# Shaping a nanobody against a Kosmotoga NADH dehydrogenase

A tyrosine is the only aromatic residue in this site on NADH dehydrogenase from Kosmotoga. It lies on a strand that leads through a short loop into a helix bearing both hydrophobic and acidic side chains.

The target, possibly one domain of the protein: MKVKICVGTMCHLMGSSEVLYMAHEIASKSKNIEIEACTCLDHCHLGKKPPIVEIDGKVYEEVTPEILKELLEAVK

The starting nanobody (VHH): QVQLVESGGGLVQPGGSLRLSCAASGSISFILREGWYRQAPGEQRESVASMNFLGSTTYADSVKGRFTISRDNAKNTVALQMNSLKPEDTAVYYCHARIVSSGRADNYWGQGTQVTVSS

Predicted starting complex, target first:
Amino acid sequence: MKVKICVGTMCHLMGSSEVLYMAHEIASKSKNIEIEACTCLDHCHLGKKPPIVEIDGKVYEEVTPEILKELLEAVK
Amino acid sequence: QVQLVESGGGLVQPGGSLRLSCAASGSISFILREGWYRQAPGEQRESVASMNFLGSTTYADSVKGRFTISRDNAKNTVALQMNSLKPEDTAVYYCHARIVSSGRADNYWGQGTQVTVSS
């Protein structure tokens, strides 16, 4: 499973660093989760609500650290 | 405001089939998981079938091979196909979903639909 976390400037201001930290913490306990930080997506000004995470090619909005933990724990 | 609406319950003879449907409406970011629970009189509510956000399914042992959960993303509905129904399947069936909206995850329940299996 590949998890991409948006860490662009706008997403960073909205807390993506905490999301990225949570993702790496969970992935350290599971070999089937690959974490990647990404700055190439302009999702915020296209009306999407940060934090923004892509999981296996699908984009999810409003993914707080607590929600990401629930998502990743359900599949490891 | 999220709402879940069930349909498809009713009275059926043993060995018969029913298809339950649950439509989700309102402001939804995404669904973490969804499924069906049931409760017979005097018993605790039990999980029957569930599906996570990746489409992975889980069934109670008592319904494996007879019930099938499925999702129609175009209609934003989840369905439970119930085949080979037995009198012990008689219960109120509830749609459940754990839904992300407005930056938080919450649990939502339908009002329930009666399924009665009797000759």
């Amino acid at each position: 499973m590949k998890v991409k976390i948006c860490v662009g400037t706008m997403c960073h201001l909205m807390g993506s660093s905490e999301v990225l930290y949570m993702a790496h913490e969970i992935a350290s306990k599971s070999k089937n989760i690959e974490i990647e930080a990404c700055t190439c997506l302009d999702h915020c000004h296209l009306g999407k609500k940060p934090p923004i995470v892509e999981i296996d090619g699908k984009v999810y909005e409003e993914v707080t650290p607590e929600i990401l933990k629930e998502l990743l724990e359900a599949v490891k | 405001q999220v709402q879940l609406v069930e349909s498809g319950g009713g009275l059926v003879q043993p060995g018969g089939s029913l298809r339950l449907s649950c439509a989700a409406s309102g402001s939804i970011s995404f669904i973490l998981r969804e499924g069906w629970y049931r409760q017979a009189p005097g018993e605790q509510r039990e999980s029957v079938a569930s599906m996570n956000f990746l489409g992975s399914t889980t069934y109670a042992d008592s319904v494996k091979g007879r019930f099938t959960i499925s999702r129609d993303n175009a209609k934003n509905t989840v369905a439970l196909q119930m085949n080979s129904l037995k009198p012990e399947d008689t219960a109120v069936y509830y749609c459940h979903a754990r839904i992300v909206s407005s930056g938080r995850a919450d649990n939502y329940w339908g009002q329930g639909t009666q399924v009665t299996v009797s000759s």

No experiment backs the structures or binding outcomes here; all are predictions. Numbering is sequential along each chain and follows no antibody scheme.

At the start, the nanobody's F30 and L32 (CDR1), F53 and L54 (CDR2) and V100 (CDR3) cover target Y60, V63, I67, L71 and V75. Its R33 and R98 form salt bridges with target E70, while S29, S102 and G103 hydrogen-bond to target E61 or E62. Each mutant is made from, and compared with, the best design so far, called the parent.

## CDR3 and the surface around target Y60

G103R, in CDR3, is predicted to be helpful. Glycine offers only a backbone hydrogen bond to target E62. Arginine keeps it, lies against target E62 and T64, and bonds to the backbone of target P50, while the nanobody's S29 gains a bond to E62. A long side chain seems to use surface that glycine leaves bare. This mutant becomes the parent.

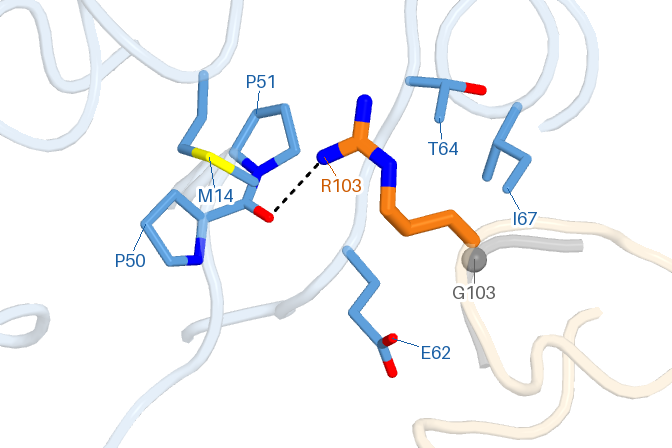
G103R near target P50, E62 and T64, with the old residue gray, the new one orange and the target blue. Each close-up shows one of several predicted models, with close polar atoms joined by dashes; the text goes by what most predictions agree on, which may be fewer bonds.

F30Y+R103G is computed to be unfavorable. Tyrosine trades packing against target V63 and L71 for I67 and bonds to the backbone of target E61, which S29 releases. Glycine surrenders the arginine's contacts, a likely source of the loss. The parent stays.

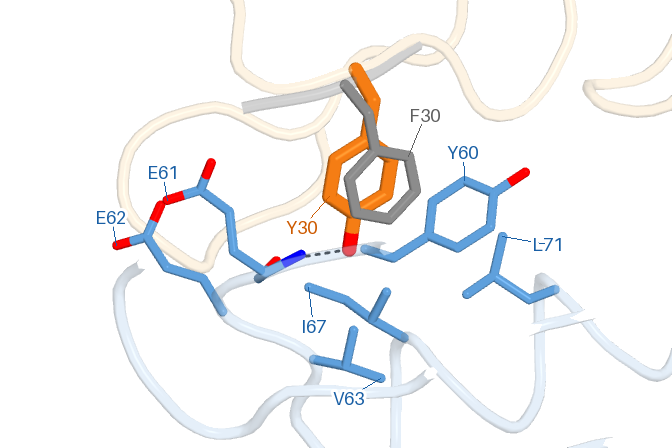
F30Y among target Y60, E61, V63, I67 and L71.

For F53H+R103Y, the predicted effect is positive. In CDR2, histidine leaves target V75 but still touches Y60 and L71, and hydrogen bonds appear to target K58, Y60 and the L71 backbone. Tyrosine at 103 retains the arginine's contacts and also reaches target M14. Either ring could account for the gain, and both are carried forward.

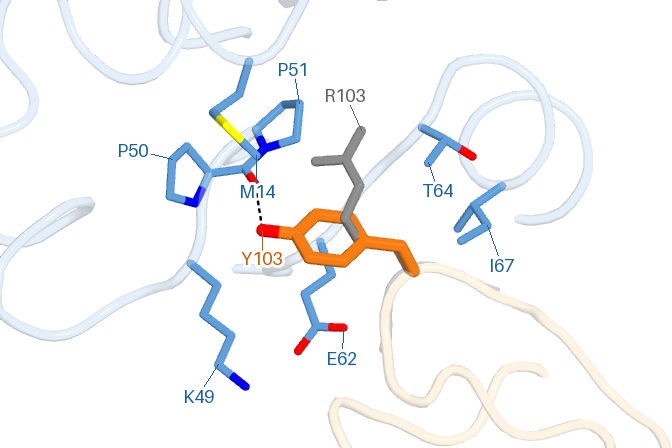
R103Y beside target M14, P50, E62 and T64.

## CDR1 and the target helix

F30I+S101D is expected to reduce affinity and is dropped. Isoleucine only grazes target Y60, I67 and L71, where phenylalanine sits snugly. In CDR3, serine's faint contact with target E62 gives way to an aspartate with no stable partner. The nanobody shifts, gaining some contacts but losing others, including R33's salt bridge. Poorer packing or extra negative charge near an acidic surface could be responsible.

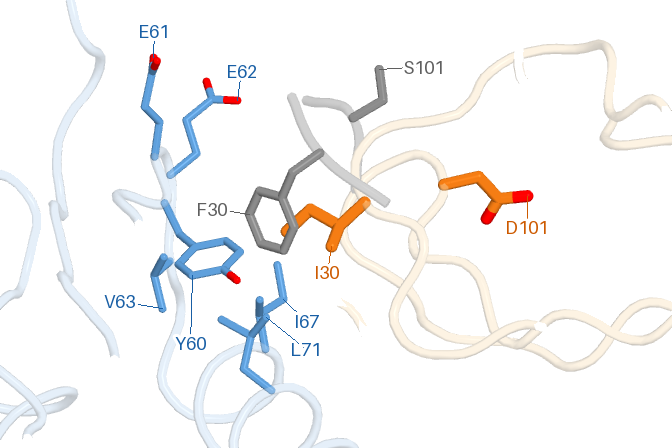
F30I+S101D near target Y60, E62, I67 and L71.

F30L+V100D is predicted to be very harmful and is also discarded. No reliable binding arrangement emerges, so only the parent's contacts offer clues. Both original residues touch target I67, and removing an aromatic ring while placing a charge against this hydrophobic patch is plausibly costly.

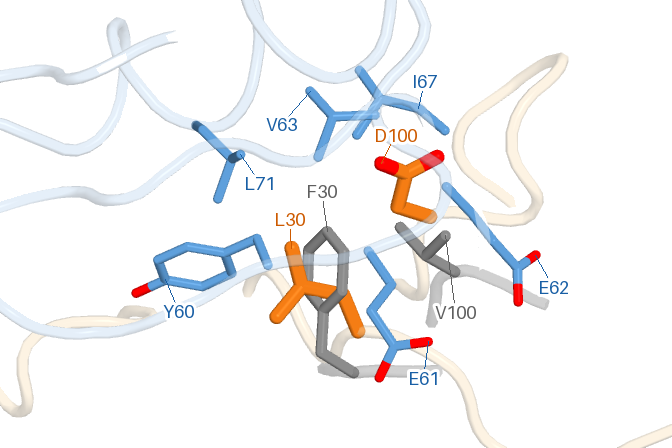
F30L+V100D overlaid on the parent's pose, near target Y60, I67 and L71.

The predicted effect of S29T+L32Y is strongly negative, so the parent stands. There, S29 bonds to the backbone of target E61, and L32 rests on target E70 and L71. The mutant cannot be placed with confidence. Either larger side chain might crowd the CDR1 contact.

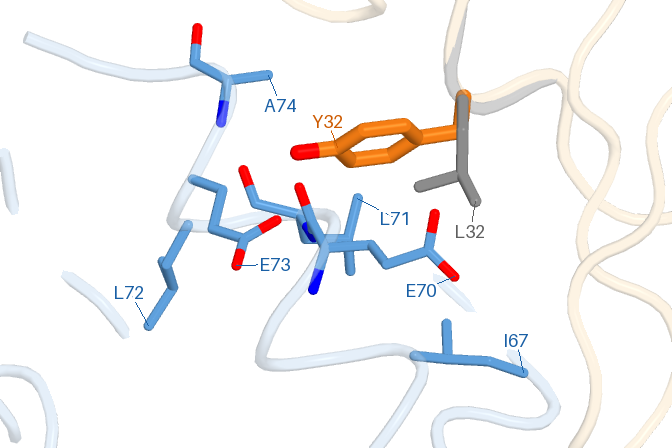
L32Y superimposed on the parent's pose, beside target E70, L71 and A74.

## CDR3 at the target's E62 loop

Y103Q is computed to be unfavorable, and tyrosine is retained. Glutamine preserves the contacts with target P50, E62 and T64 but misses M14, and the nanobody's H53 loses its hydrogen bond to target Y60. This single substitution suggests that a broad ring reaching M14 suits the position better than a slimmer polar chain.

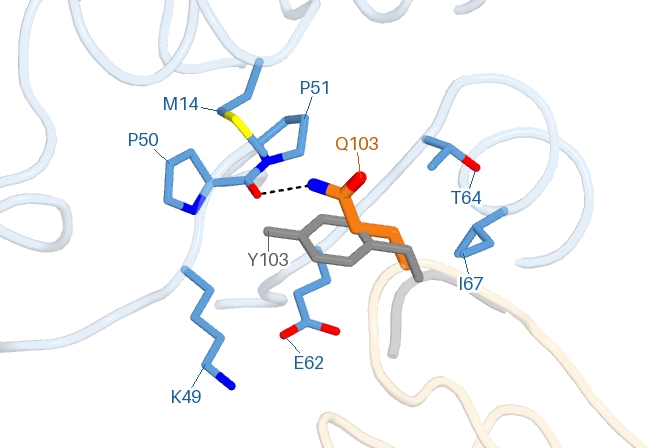
Y103Q near target M14, P50, E62 and T64.

S102G is predicted to be harmless, without a gain that would change the parent. Serine and glycine make the same hydrogen bond to target E62 through their backbone, which probably explains why the side chain is dispensable.

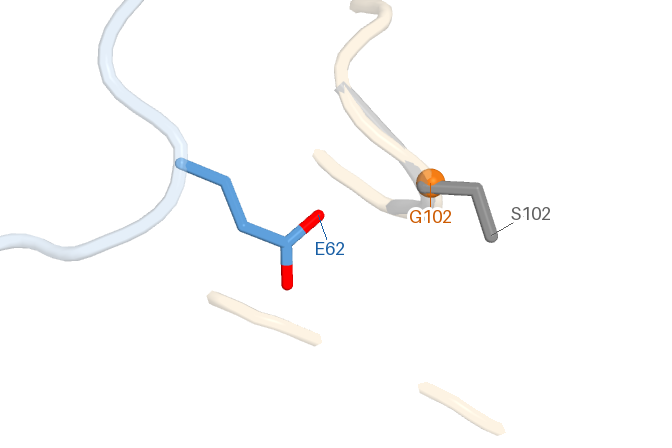
S102G next to target E62.

## Around target E70

L32V+S101W is expected to reduce affinity sharply and is set aside. It yields no dependable model of the complex. Valine may be too short to match leucine's contact with target E70 and L71, or tryptophan too bulky where serine just brushes target E62.

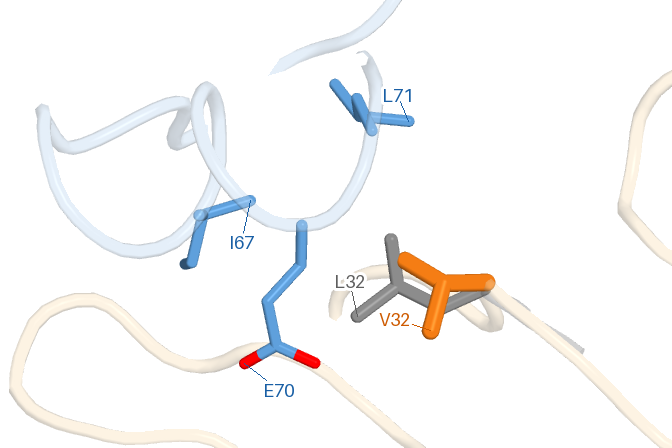
L32V placed on the parent's pose, facing target I67, E70 and L71.

R98N+S102N, both in CDR3, is computed to be highly unfavorable and is not kept. The parent's R98 lies along target E70 and pairs with its charge, a role that short, neutral asparagine is unlikely to fill. The mutant's position is uncertain, however, and a disturbance of residue 102's bond to target E62 cannot be excluded.

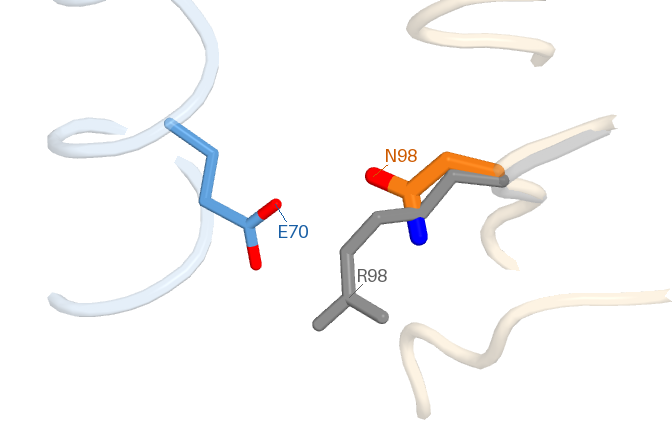
R98N overlaid on the parent's pose at target E70.

L32Y+R33K has a strongly negative predicted effect, leaving the parent unchanged. No trustworthy pose shows what becomes of L32's packing or R33's salt bridge with target E70. Lysine preserves the charge, so suspicion falls on tyrosine. Every mutant that replaces L32 fares badly, although each carries a second substitution.

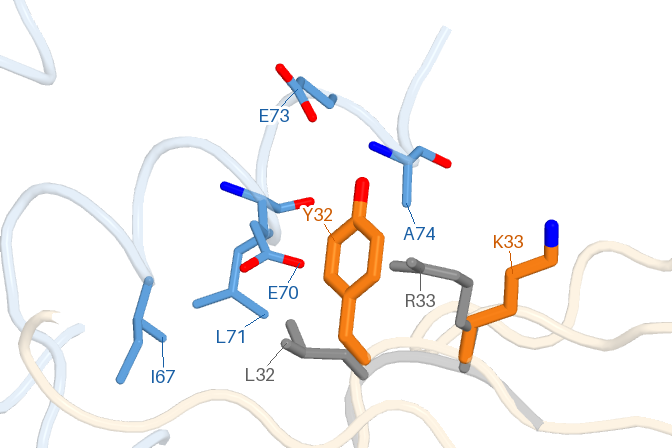
L32Y+R33K set on the parent's pose, near target E70, L71 and A74.

R33Y+Y103W is expected to enhance affinity and becomes the parent. Tyrosine at 33 gives up the salt bridge and only skims target A74. Tryptophan holds all the earlier contacts of position 103 and adds target K49, while H53 picks up target V75. The larger ring is the likelier source of the gain, though it is not tested alone. R33's salt bridge appears expendable in this combination.

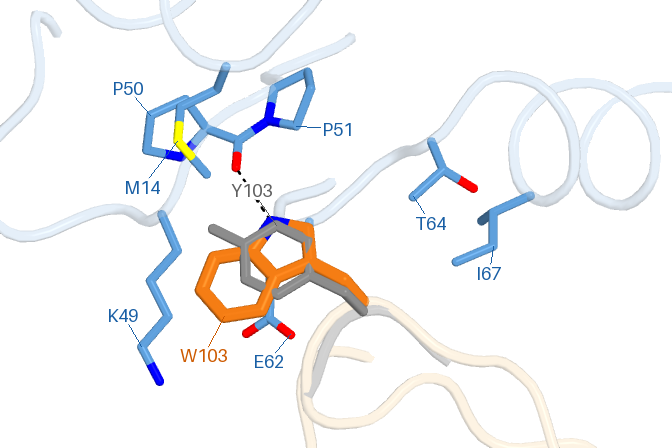
Y103W among target M14, K49, P50, E62 and T64.

## The target's Y60 strand and A74 loop

F30Y alone is computed to be neutral, and phenylalanine stays. Tyrosine still meets target Y60, but exchanges V63 and L71 for packing against E61 and a bond to its backbone. Meanwhile, S29 switches its bond from target E61 to E62. The gains and losses seem to cancel.

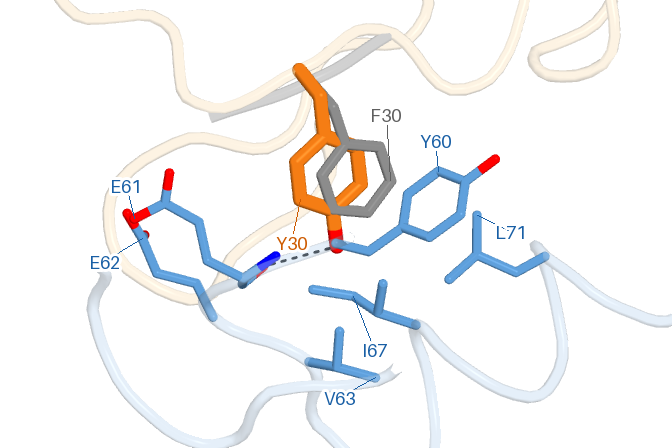
F30Y beside target Y60, E61, V63 and L71.

H53F+W103G, which restores two starting residues, is predicted to be very harmful and is rejected. Phenylalanine touches target I55, Y60 and L71 but makes none of histidine's hydrogen bonds. Glycine loses all of tryptophan's packing and keeps only the backbone bond to target E62. Both losses may contribute.

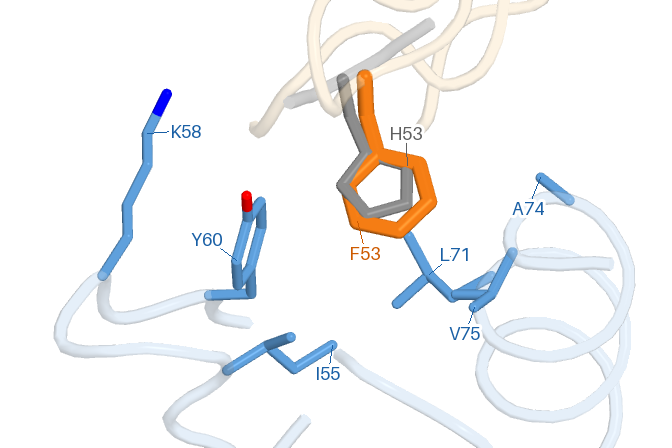
H53F near target I55, K58, Y60, L71 and V75.

N52Y, in CDR2, is computed to be favorable and joins the parent. Asparagine's hydrogen bond to the backbone of target A74 gives way to a ring resting on that residue, and neighboring H53 moves its contact from target V75 to A74. Covering this small nonpolar side chain may be worth more than the bond.

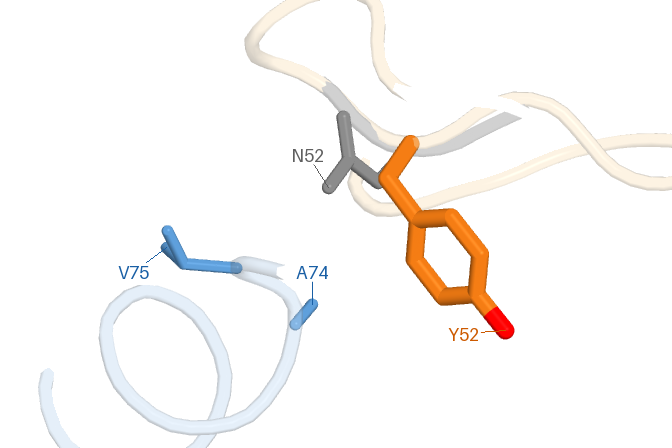
N52Y beside target A74 and V75.

For S29R, in CDR1, the predicted effect is negative, so serine remains. Arginine bonds to the backbone of target E62 as well as E61, and nanobody residues 32, 33 and 52 gain contacts with target A74 or V75. However, F30, H53 and R98 lose packing against target V63, Y60 and E70, respectively. New contacts at the rim apparently fail to repay a looser center.

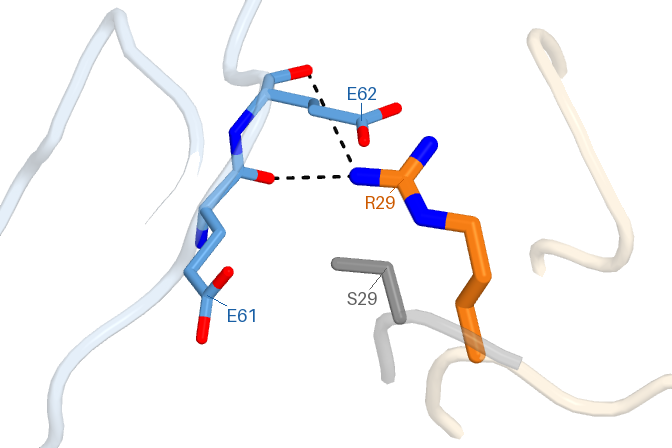
S29R next to target E61 and E62.

## The whole interface

The best design carries R33Y+N52Y+F53H+G103W. It is predicted to bind far better than the starting nanobody, and its interface is modelled with confidence.

Its sequence: QVQLVESGGGLVQPGGSLRLSCAASGSISFILYEGWYRQAPGEQRESVASMYHLGSTTYADSVKGRFTISRDNAKNTVALQMNSLKPEDTAVYYCHARIVSSWRADNYWGQGTQVTVSS

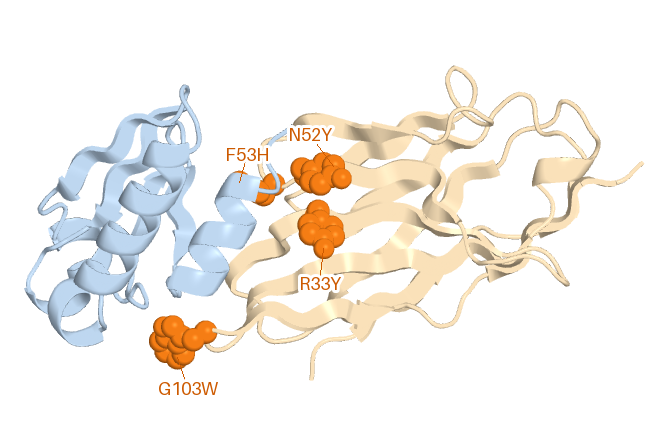
The final complex, with the target pale blue, the nanobody pale orange and the side chains that differ from the start as orange spheres.

The predictions favor a large aromatic residue at nanobody position 103, spanning target M14, K49, E62 and T64 and bonding to the P50 backbone. Over target Y60 and the adjoining helix, they favor an aromatic ring at 30 and a hydrogen-bonding histidine at 53, with tyrosine at 52 covering target A74. Serine suits position 29 better than arginine does, while 102 appears to work through its backbone.

The predictions also support keeping L32 and V100 against the helix and R98 paired with target E70, although that evidence comes only from double substitutions. The changes to avoid are shrinking residue 103, replacing the ring at 30 with an aliphatic chain and, more tentatively, placing acidic CDR3 residues near this glutamate-rich site.